Target, DUF4123 domain-containing protein from Stenotrophomonas: MIAYVILDAAVRPDTPEALLRLAPPASYRSLFLGTPDATASTSGPWLLAPADAPQLAQWLAEVERQHPNGITLLTSMRPFETVFAHLQRLLTLRLPGGGAGLLRYYDPRVMEQLHRVLTAEQRHALFAPFTGWRTCRGQYLPE
Starting binder, a 72-residue minibinder: MDLKDLAKRLKKDKEFRKLLKKHKKFFKKYYKKTGRKATPEEKIEEVAAALQPPDPYYYEKFPNPFAFIIRR

Modelled complex:
Amino acid sequence: MIAYVILDAAVRPDTPEALLRLAPPASYRSLFLGTPDATASTSGPWLLAPADAPQLAQWLAEVERQHPNGITLLTSMRPFETVFAHLQRLLTLRLPGGGAGLLRYYDPRVMEQLHRVLTAEQRHALFAPFTGWRTCRGQYLPE
Amino acid sequence: MDLKDLAKRLKKDKEFRKLLKKHKKFFKKYYKKTGRKATPEEKIEEVAAALQPPDPYYYEKFPNPFAFIIRR
Repeated sequence: MIAYVILDAAVRPDTPEALLRLAPPASYRSLFLGTPDATASTSGPWLLAPADAPQLAQWLAEVERQHPNGITLLTSMRPFETVFAHLQRLLTLRLPGGGAGLLRYYDPRVMEQLHRVLTAEQRHALFAPFTGWRTCRGQYLPE
Repeated sequence: MDLKDLAKRLKKDKEFRKLLKKHKKFFKKYYKKTGRKATPEEKIEEVAAALQPPDPYYYEKFPNPFAFIIRR
């Protein structure tokens, strides 16, 4: 079982610099990378794998204490690449008239509202690779 | 995920309706300032704007309530 974290960098503008200093490159990636939102990565969501990066884990504990709405705690049996691809696909919100928007499920305030109205099919699709999904506002999978 | 479908279910959710009611004054002010009625698309997008504002105090600084919707 592997621990992952989604960090909303909007709460900590120093996130890219901190990650470069505190963690191996393989343990973090912007969820906006390779998307139309890539230029906003410094204020967007990052997927982190702190299990083998103790300085990162310590920094994340401090960020969570200061900015709890910027932190989502995940557990999965799946590797980083699988979790990353899954989370990246979930960012798209189809708008009326055929356009696309950003679904900010990585904001605990958004997720709190969203989870109550998902269909069973949508819940299965959202949570498929995860054994745990927890924020300061709720726990959405039994652990 | 489709916003039209999501908005339909969110508008029926008791807790979300409280949030939407809290944000109604900003949508009303915006339409009054522009001198026009909401389009059908804007009515659906009001739900998205209430669901995911970038900052809880953003409306007070920026009178366009749809500025919170990030488009691709």

The structures and binding effects below all come from computer models; nothing has been measured.

The site on the target has three parts. One is a strand region, L91 to L95 and A100 to L102, whose backbone can pair with a binder. Beside it lie the loops around P96 and L103 to R104, with D37 nearby. The third is a helical face running from R109 through V110, Q113, L114, R116 and V117, with Q122 further on. The surface is largely nonpolar but edged with arginines, and D37 is an acid at its margin.

In the starting design, the binder's M1 and L3 pair backbone to backbone with target R94, and its I70 and R72 do the same with L102 and A100. Binder helix 1 lies against L114 and V117, helix 2 against Q113 and R116, and helix 3 against P96, V110 and Q113. R72 also forms a salt bridge with D37, and D13 forms one with R116. The starting design is the first working design.

Candidate 1: E15K

The mutation E15K replaces an acid with a base in binder helix 2. It is predicted to be neutral, and the working design keeps E15. Before the change, E15 packs against target R116; afterwards K15 packs there too. A lysine beside an arginine might be expected to repel it, so the charge at this position probably counts for little, with the contact resting more on the nonpolar parts of the two chains.

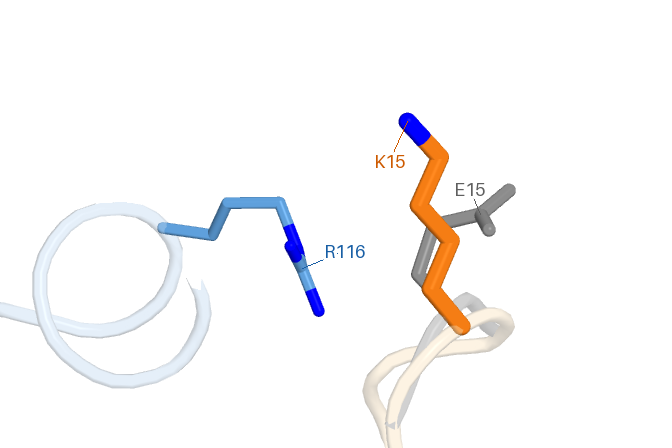
E15K in close-up beside target R116, with the old side chain gray, the new one orange and the target blue. In every panel, a dashed line is a polar contact in that particular model; a bond that most other predictions lack is treated as absent in the text.

Candidate 2: R9M

R9M changes a residue in binder helix 1 from a long charged chain to a long uncharged one. The mutation is predicted to be strongly deleterious and is not carried forward. In the working design, R9 hydrogen-bonds to the backbone of target V117 and to Q122, and packs on T119. With M9 the model settles on no trustworthy placement, so no new contacts can be read. Methionine cannot replace arginine's hydrogen bonds, which may contribute to the loss, though that alone may not account for its size.

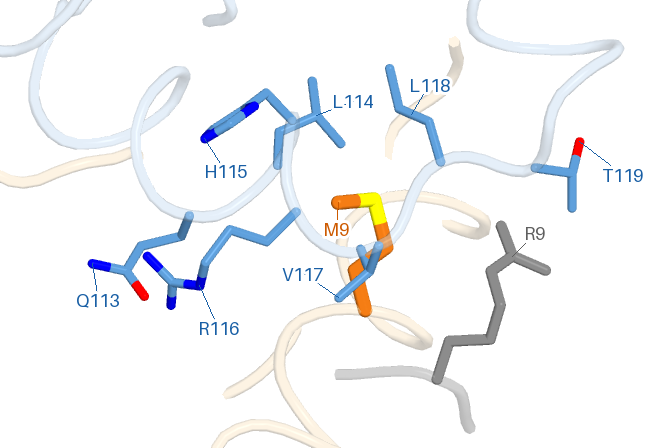
R9M laid onto the earlier design's pose, with target residues Q113 to T119 drawn.

Candidate 3: L3M/E15T

This candidate joins L3M, near the start of binder helix 1, to E15T in helix 2. Together they are predicted to destabilize the complex severely, and the working design stays as it was. L3 packs on target L93, L95 and P96 while its backbone pairs with R94; E15 packs on R116. The double mutant has no reliable modelled interface to compare. Methionine is still nonpolar, and threonine is shorter than glutamate, but neither fact singles out a culprit. The two mutations cannot be separated here.

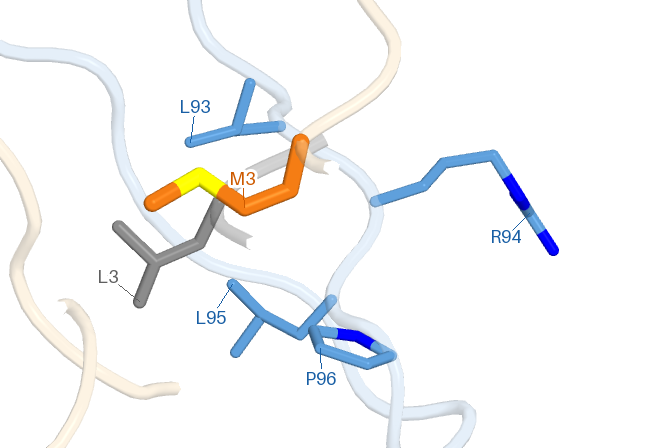
L3M in close-up, with target residues L93, R94, L95 and P96.

Candidate 4: D5Y/R9L

Two mutations in binder helix 1 come together: D5Y, acid to aromatic, and R9L, base to nonpolar. The pair is predicted to be strongly deleterious, so neither is kept. D5 makes only a slight contact with target Q122, whereas R9 supplies the hydrogen bonds to V117 and Q122 and the packing on T119. Again the model gives no dependable placement. Tyrosine is much bulkier than aspartate and leucine cannot hydrogen-bond through its side chain, so either change could be involved; the pair does not show which.

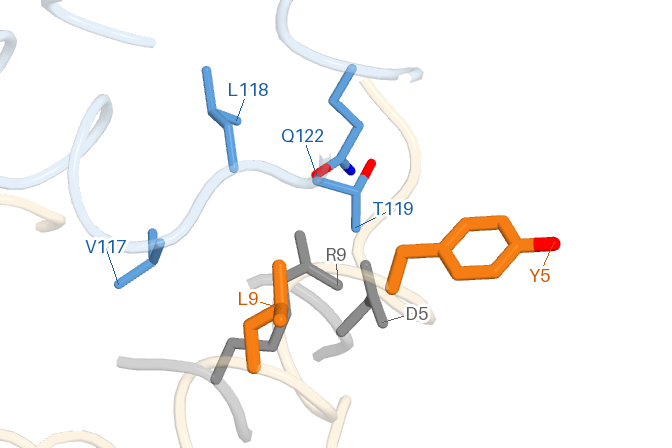
D5Y and R9L in close-up, with target residues V117, L118, T119 and Q122.

Candidate 5: L19K/P53A

L19K puts a charged chain in binder helix 2, and P53A trims a proline in the loop after helix 3. The combination is predicted to be beneficial, and both mutations enter the working design. L19 had packed on target Q113; K19 hydrogen-bonds to it instead. P53's backbone hydrogen bond to R104 disappears, and A53 has no steady contact with the target. Elsewhere, D13 now also packs on R116 and the backbone of L51 bonds to Q113, while Q52 no longer packs on V110. A polar partner for polar Q113 is a plausible source of the gain, but P53A was not tested apart from it.

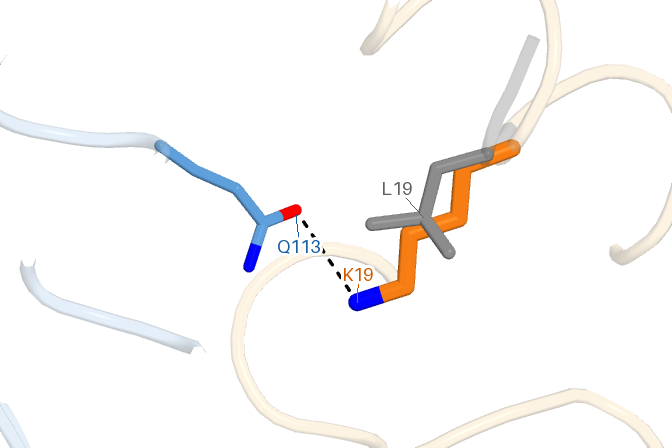
L19K in close-up, with target residue Q113.

Candidate 6: L6V

L6V shortens a nonpolar side chain in binder helix 1. It is predicted to be neutral, and L6 stays. L6 packs on target L114, while V6 makes only light contact with L114, V117 and Q122. Around it, M1 picks up packing on L93 and D5 a hydrogen bond to Q122, as L3 loses its packing on L95 and D13 its packing on R116. Valine is smaller but still nonpolar, which may be enough at this spot.

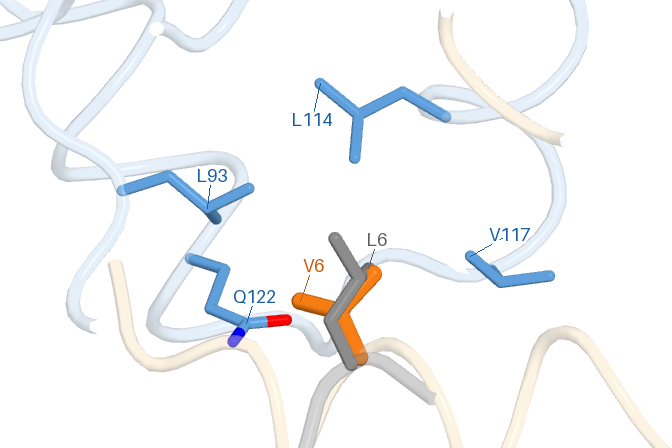
L6V in close-up, with target residues L93, L114, V117 and Q122.

Candidate 7: P54V

P54V alters the loop that follows binder helix 3, swapping one nonpolar residue for another. This mutation is predicted to destabilize the complex severely, and P54 is retained. P54 packs on target R109; with V54 the model offers no interface worth reading. Polarity hardly changes, so it is unlikely to be the reason. Proline's ring makes the backbone unusually rigid, and losing that rigidity is one possibility, but the contacts do not settle it.

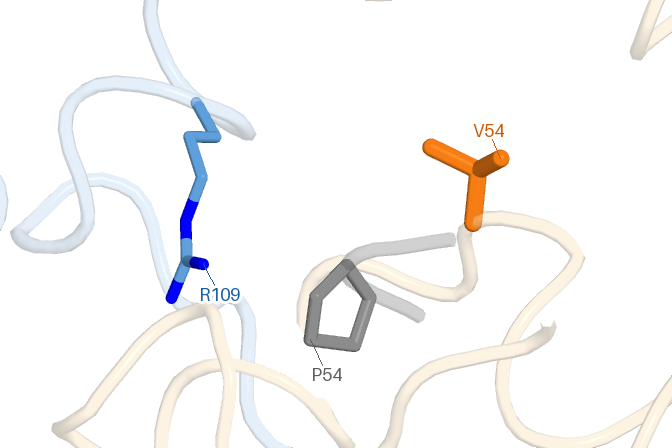
P54V laid onto the earlier design's pose, with target residue R109.

Candidate 8: L51I

L51I, in binder helix 3, keeps the same atoms and only moves the branch of the side chain. Even so, it is predicted to be strongly deleterious, and the working design keeps L51. L51 packs on target V110 and Q113, and its backbone hydrogen-bonds to Q113. I51 retains the backbone bond but loses the packing. D2, L10 and F16 gain contacts with R94 and Q113, yet D13 lets go of R116 and V117, and E41 of P96. Since size and polarity are unchanged, the shape of the side chain is the likeliest difference.

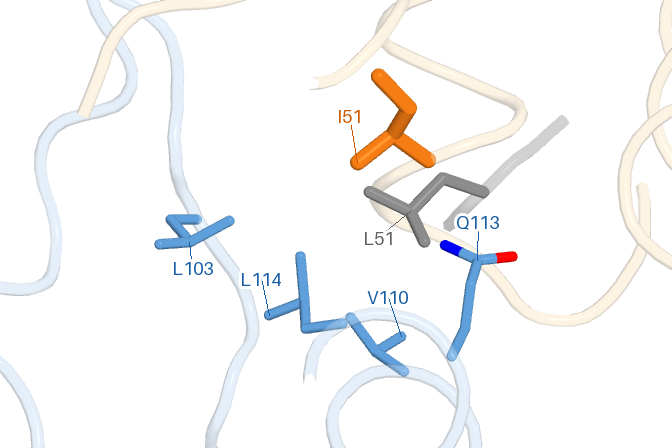
L51I in close-up, with target residues L103, V110, Q113 and L114.

Candidate 9: E41D/E45S

Two mutations shorten side chains in binder helix 3: E41D keeps its negative charge, and E45S loses it. The pair is predicted to be neutral and is not adopted. Both glutamates pack on target P96. D41 still does, while S45 makes only a slight contact, and D13 loses its packing on R116. P96 is nonpolar and offers no charge to pair with, so the acids may matter little here.

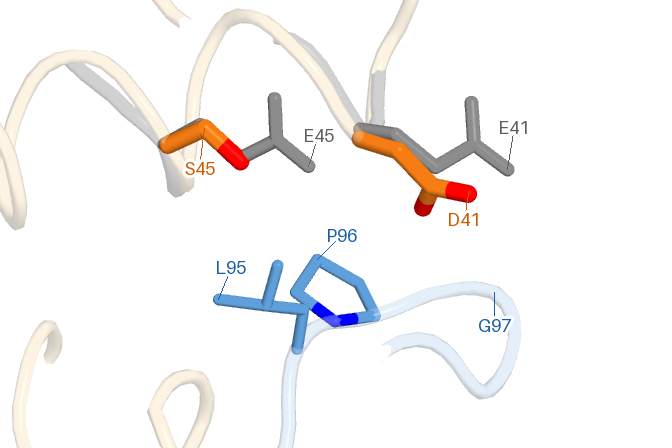
E41D and E45S in close-up, with target residues L95, P96 and G97.

Candidate 10: L51W/I70V

L51W places a large aromatic in binder helix 3, and I70V slightly trims a nonpolar residue near the C-terminus. Together they are predicted to be strongly deleterious, so the working design is unchanged. L51 packs on target V110 and Q113 and bonds to Q113 through its backbone; I70 packs on L102 and pairs with it backbone to backbone. No credible arrangement emerges for the double mutant. Tryptophan is far larger than leucine and may not fit, an inference in keeping with the sensitivity of position 51 to L51I. The part played by I70V remains unknown.

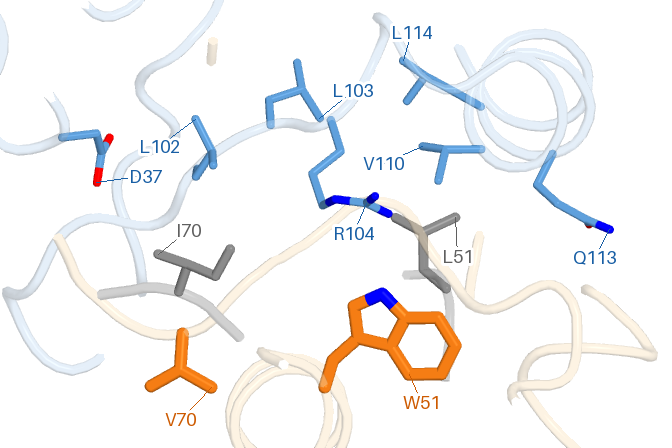
L51W and I70V in close-up, with target residues D37, L102, L103, R104, V110, Q113 and L114.

Candidate 11: M1I

M1I changes the binder's first residue from one nonpolar side chain to another. It is predicted to be neutral, and M1 remains. M1 packs on target L103 and L118, and its backbone pairs with T92 and R94. I1 packs on L93 instead and keeps only the pairing with R94; R9 also loses its hydrogen bond to the backbone of V117. The target offers several leucines here, so one nonpolar contact may stand in for another.

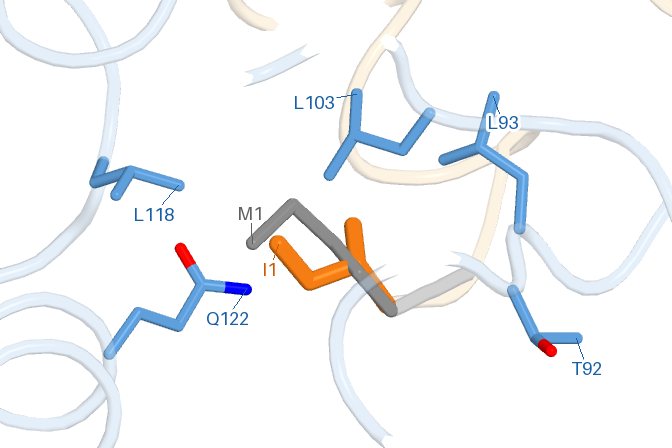
M1I in close-up, with target residues T92, L93, L103, L118 and Q122.

Candidate 12: R9L

Here R9L is tried alone, in binder helix 1 of the current working design. The mutation is predicted to be neutral and is not carried forward. R9 hydrogen-bonds to the backbone of target V117 and packs on V117 and T119; L9 gives up the bond but keeps the packing. Nearby contacts also shift, including the loss of K19's hydrogen bond to Q113. Nonpolar packing may be enough at this position. That casts some suspicion on D5Y in the earlier pair, although the background has changed since, and it leaves the steep predicted loss with R9M without a simple explanation.

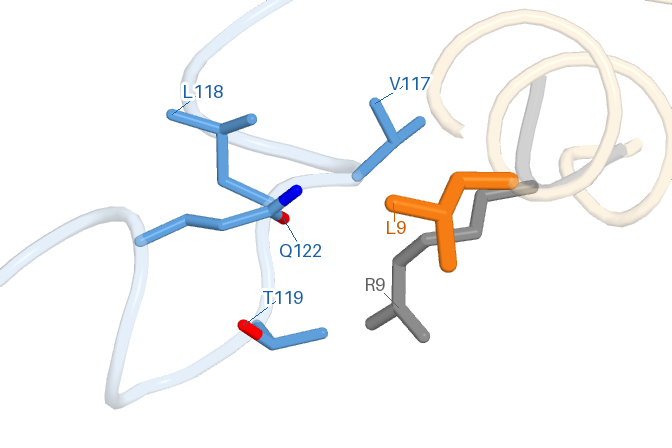
R9L in close-up, with target residues V117, L118, T119 and Q122.

Candidate 13: R9A/L51I

R9A cuts a long side chain in binder helix 1 down to a methyl group, and L51I returns in helix 3. The pair is predicted to be strongly deleterious, and neither mutation is kept. A9 still packs on target V117 but loses T119 and the hydrogen bond to the backbone of V117. I51 has only faint contact with L93, L103, V110 and Q113, and its backbone bond to Q113 is gone. L51I had the same predicted effect alone, so it is sufficient to explain this result; what R9A adds cannot be told.

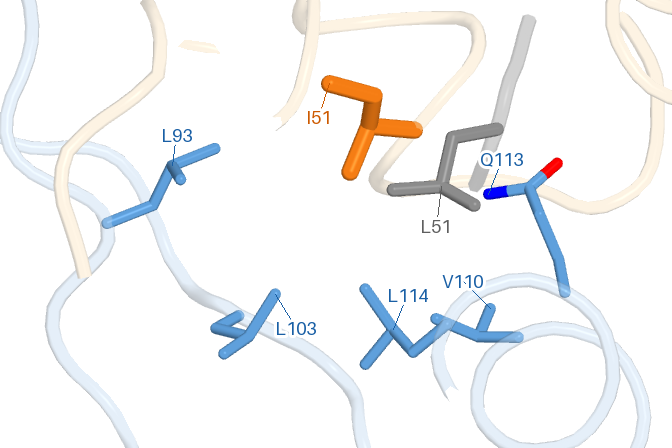
L51I in close-up, with target residues L93, L103, V110, Q113 and L114.

Candidate 14: D13E/R72N

D13E lengthens an acid in the loop between binder helices 1 and 2, and R72N replaces the charged C-terminal residue with a shorter neutral one. The pair is predicted to be neutral, so the working design stands. D13 forms a salt bridge with target R116, but E13 only packs on V117. R72 bridges to D37, hydrogen-bonds to T92 and pairs with the backbone of A100, while N72 has just a slight contact with P36. The contacts do not explain why losing so much polar bonding carries no predicted cost.

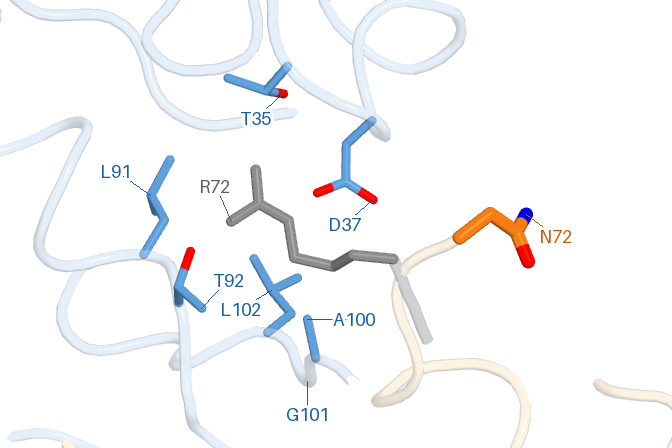
R72N in close-up, with target residues T35, D37, L91, T92, A100, G101 and L102.

Candidate 15: E41Q

E41Q removes a negative charge from binder helix 3 and barely changes the side chain's size. It is predicted to be neutral; E41 stays. E41 packs on target P96, and Q41 does the same. With a nonpolar neighbor, the charge probably has little to do.

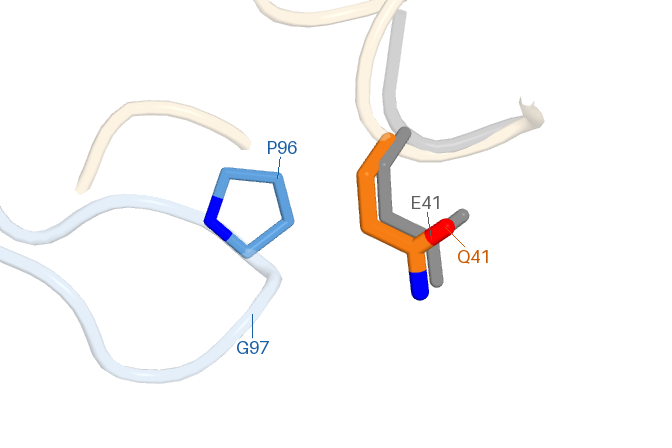
E41Q in close-up, with target residues P96 and G97.

Candidate 16: Q52N

Q52N shortens an amide side chain at the end of binder helix 3. The mutation is predicted to stabilize the complex, and N52 enters the working design. The side chain of Q52 hydrogen-bonds to the backbone of target L102 and R104 and packs on R104. N52 keeps all of this and adds a hydrogen bond from its own backbone to R104. K19 also gains packing on Q113, against lost contacts from M1 to L103, L3 to L93 and the backbone of L51 to Q113. The same amide on a shorter chain may suit this place better.

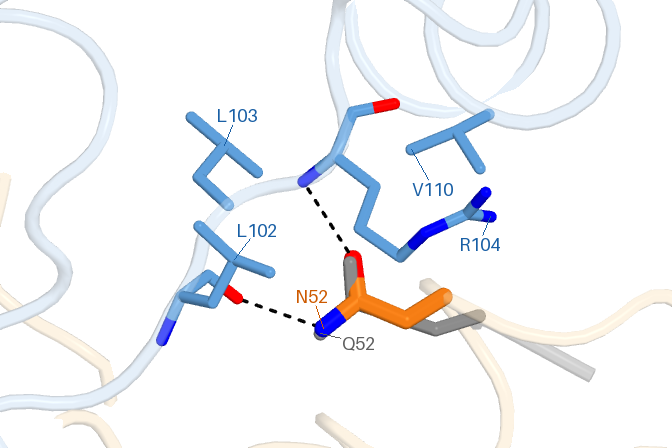
Q52N in close-up, with target residues L102, L103, R104 and V110.

Candidate 17: E41D/N64D

E41D returns in binder helix 3, now with N64D, which adds a negative charge to a loop near the C-terminus. The pair is predicted to be deleterious, and neither mutation is adopted. D41 packs on target P96 just as E41 does, and position 64 has no steady target contact before or after. The contacts therefore do not explain the loss. E41D was tolerated beside E45S, which points toward N64D, but that was in an earlier background and N64D is not isolated.

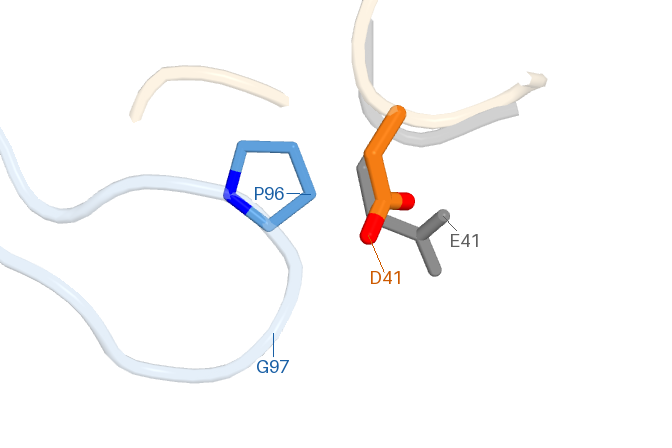
E41D in close-up, with target residues P96 and G97.

Candidate 18: L6N/L51F

L6N makes a nonpolar position in binder helix 1 polar, and L51F puts an aromatic ring in helix 3. Together they are predicted to be strongly deleterious, and the working design keeps both leucines. L6 packs on target L114, whereas N6 hydrogen-bonds to Q122 and the backbone of V117. L51 packs on V110 and Q113, but F51 moves to L114 and V117. D13 and E41 lose their packing on V117 and P96. The bulkier ring may not fit where leucine does; whether L6N also hurts is unresolved.

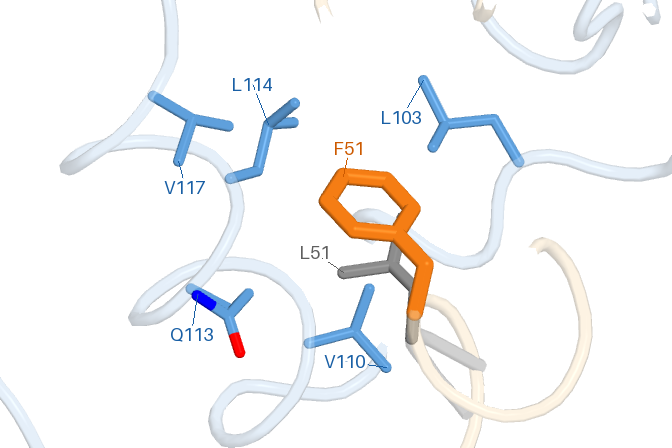
L51F in close-up, with target residues L103, V110, Q113, L114 and V117.

The best design is the one carrying L19K, P53A and Q52N, and it is predicted to bind far better than the start.

Final binder: MDLKDLAKRLKKDKEFRKKLKKHKKFFKKYYKKTGRKATPEEKIEEVAAALNAPDPYYYEKFPNPFAFIIRR

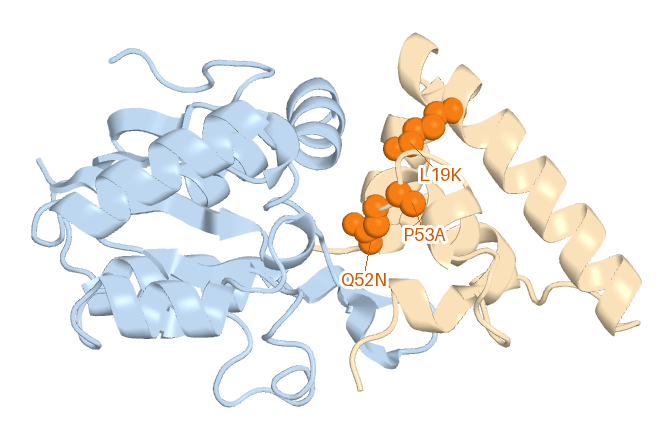
The whole final complex, target pale blue and binder pale orange, with the side chains that differ from the start as orange spheres.

What this target wants from a binder

The predictions favor leucine at binder position 51, against target V110 and Q113. Isoleucine fails there by itself, and tryptophan and phenylalanine fail in pairs, so both a reshaped and an enlarged side chain look risky. Next to it, position 52 favors a short amide: N52 bonds to the backbone of L102 and R104. P54, against R109, is also best left alone, since even nonpolar valine is predicted to do badly.

Facing Q113, a polar, hydrogen-bonding chain such as K19 is favored over leucine, with the reservation that it arrived together with P53A. On helix 1, nonpolar side chains suit the surface around L114 and V117: position 6 accepts valine, and position 9 accepts leucine in the later background. Methionine at 9 fared badly in the starting one, so that position calls for caution.

Other positions are more forgiving. M1 can become isoleucine, E15 can become lysine beside R116, and E41 can become glutamine beside P96, all without a predicted cost. The salt bridges to R116 and D37 look helpful but not essential, since D13E/R72N is neutral; in the final model R71, not R72, reaches D37. The backbone pairing with R94 and L102 runs through the final interface and seems worth preserving, though no mutation tests it directly. D5Y, L3M, E15T, I70V, L6N and N64D appear only in losing pairs, so they are reasons for care, not settled rules.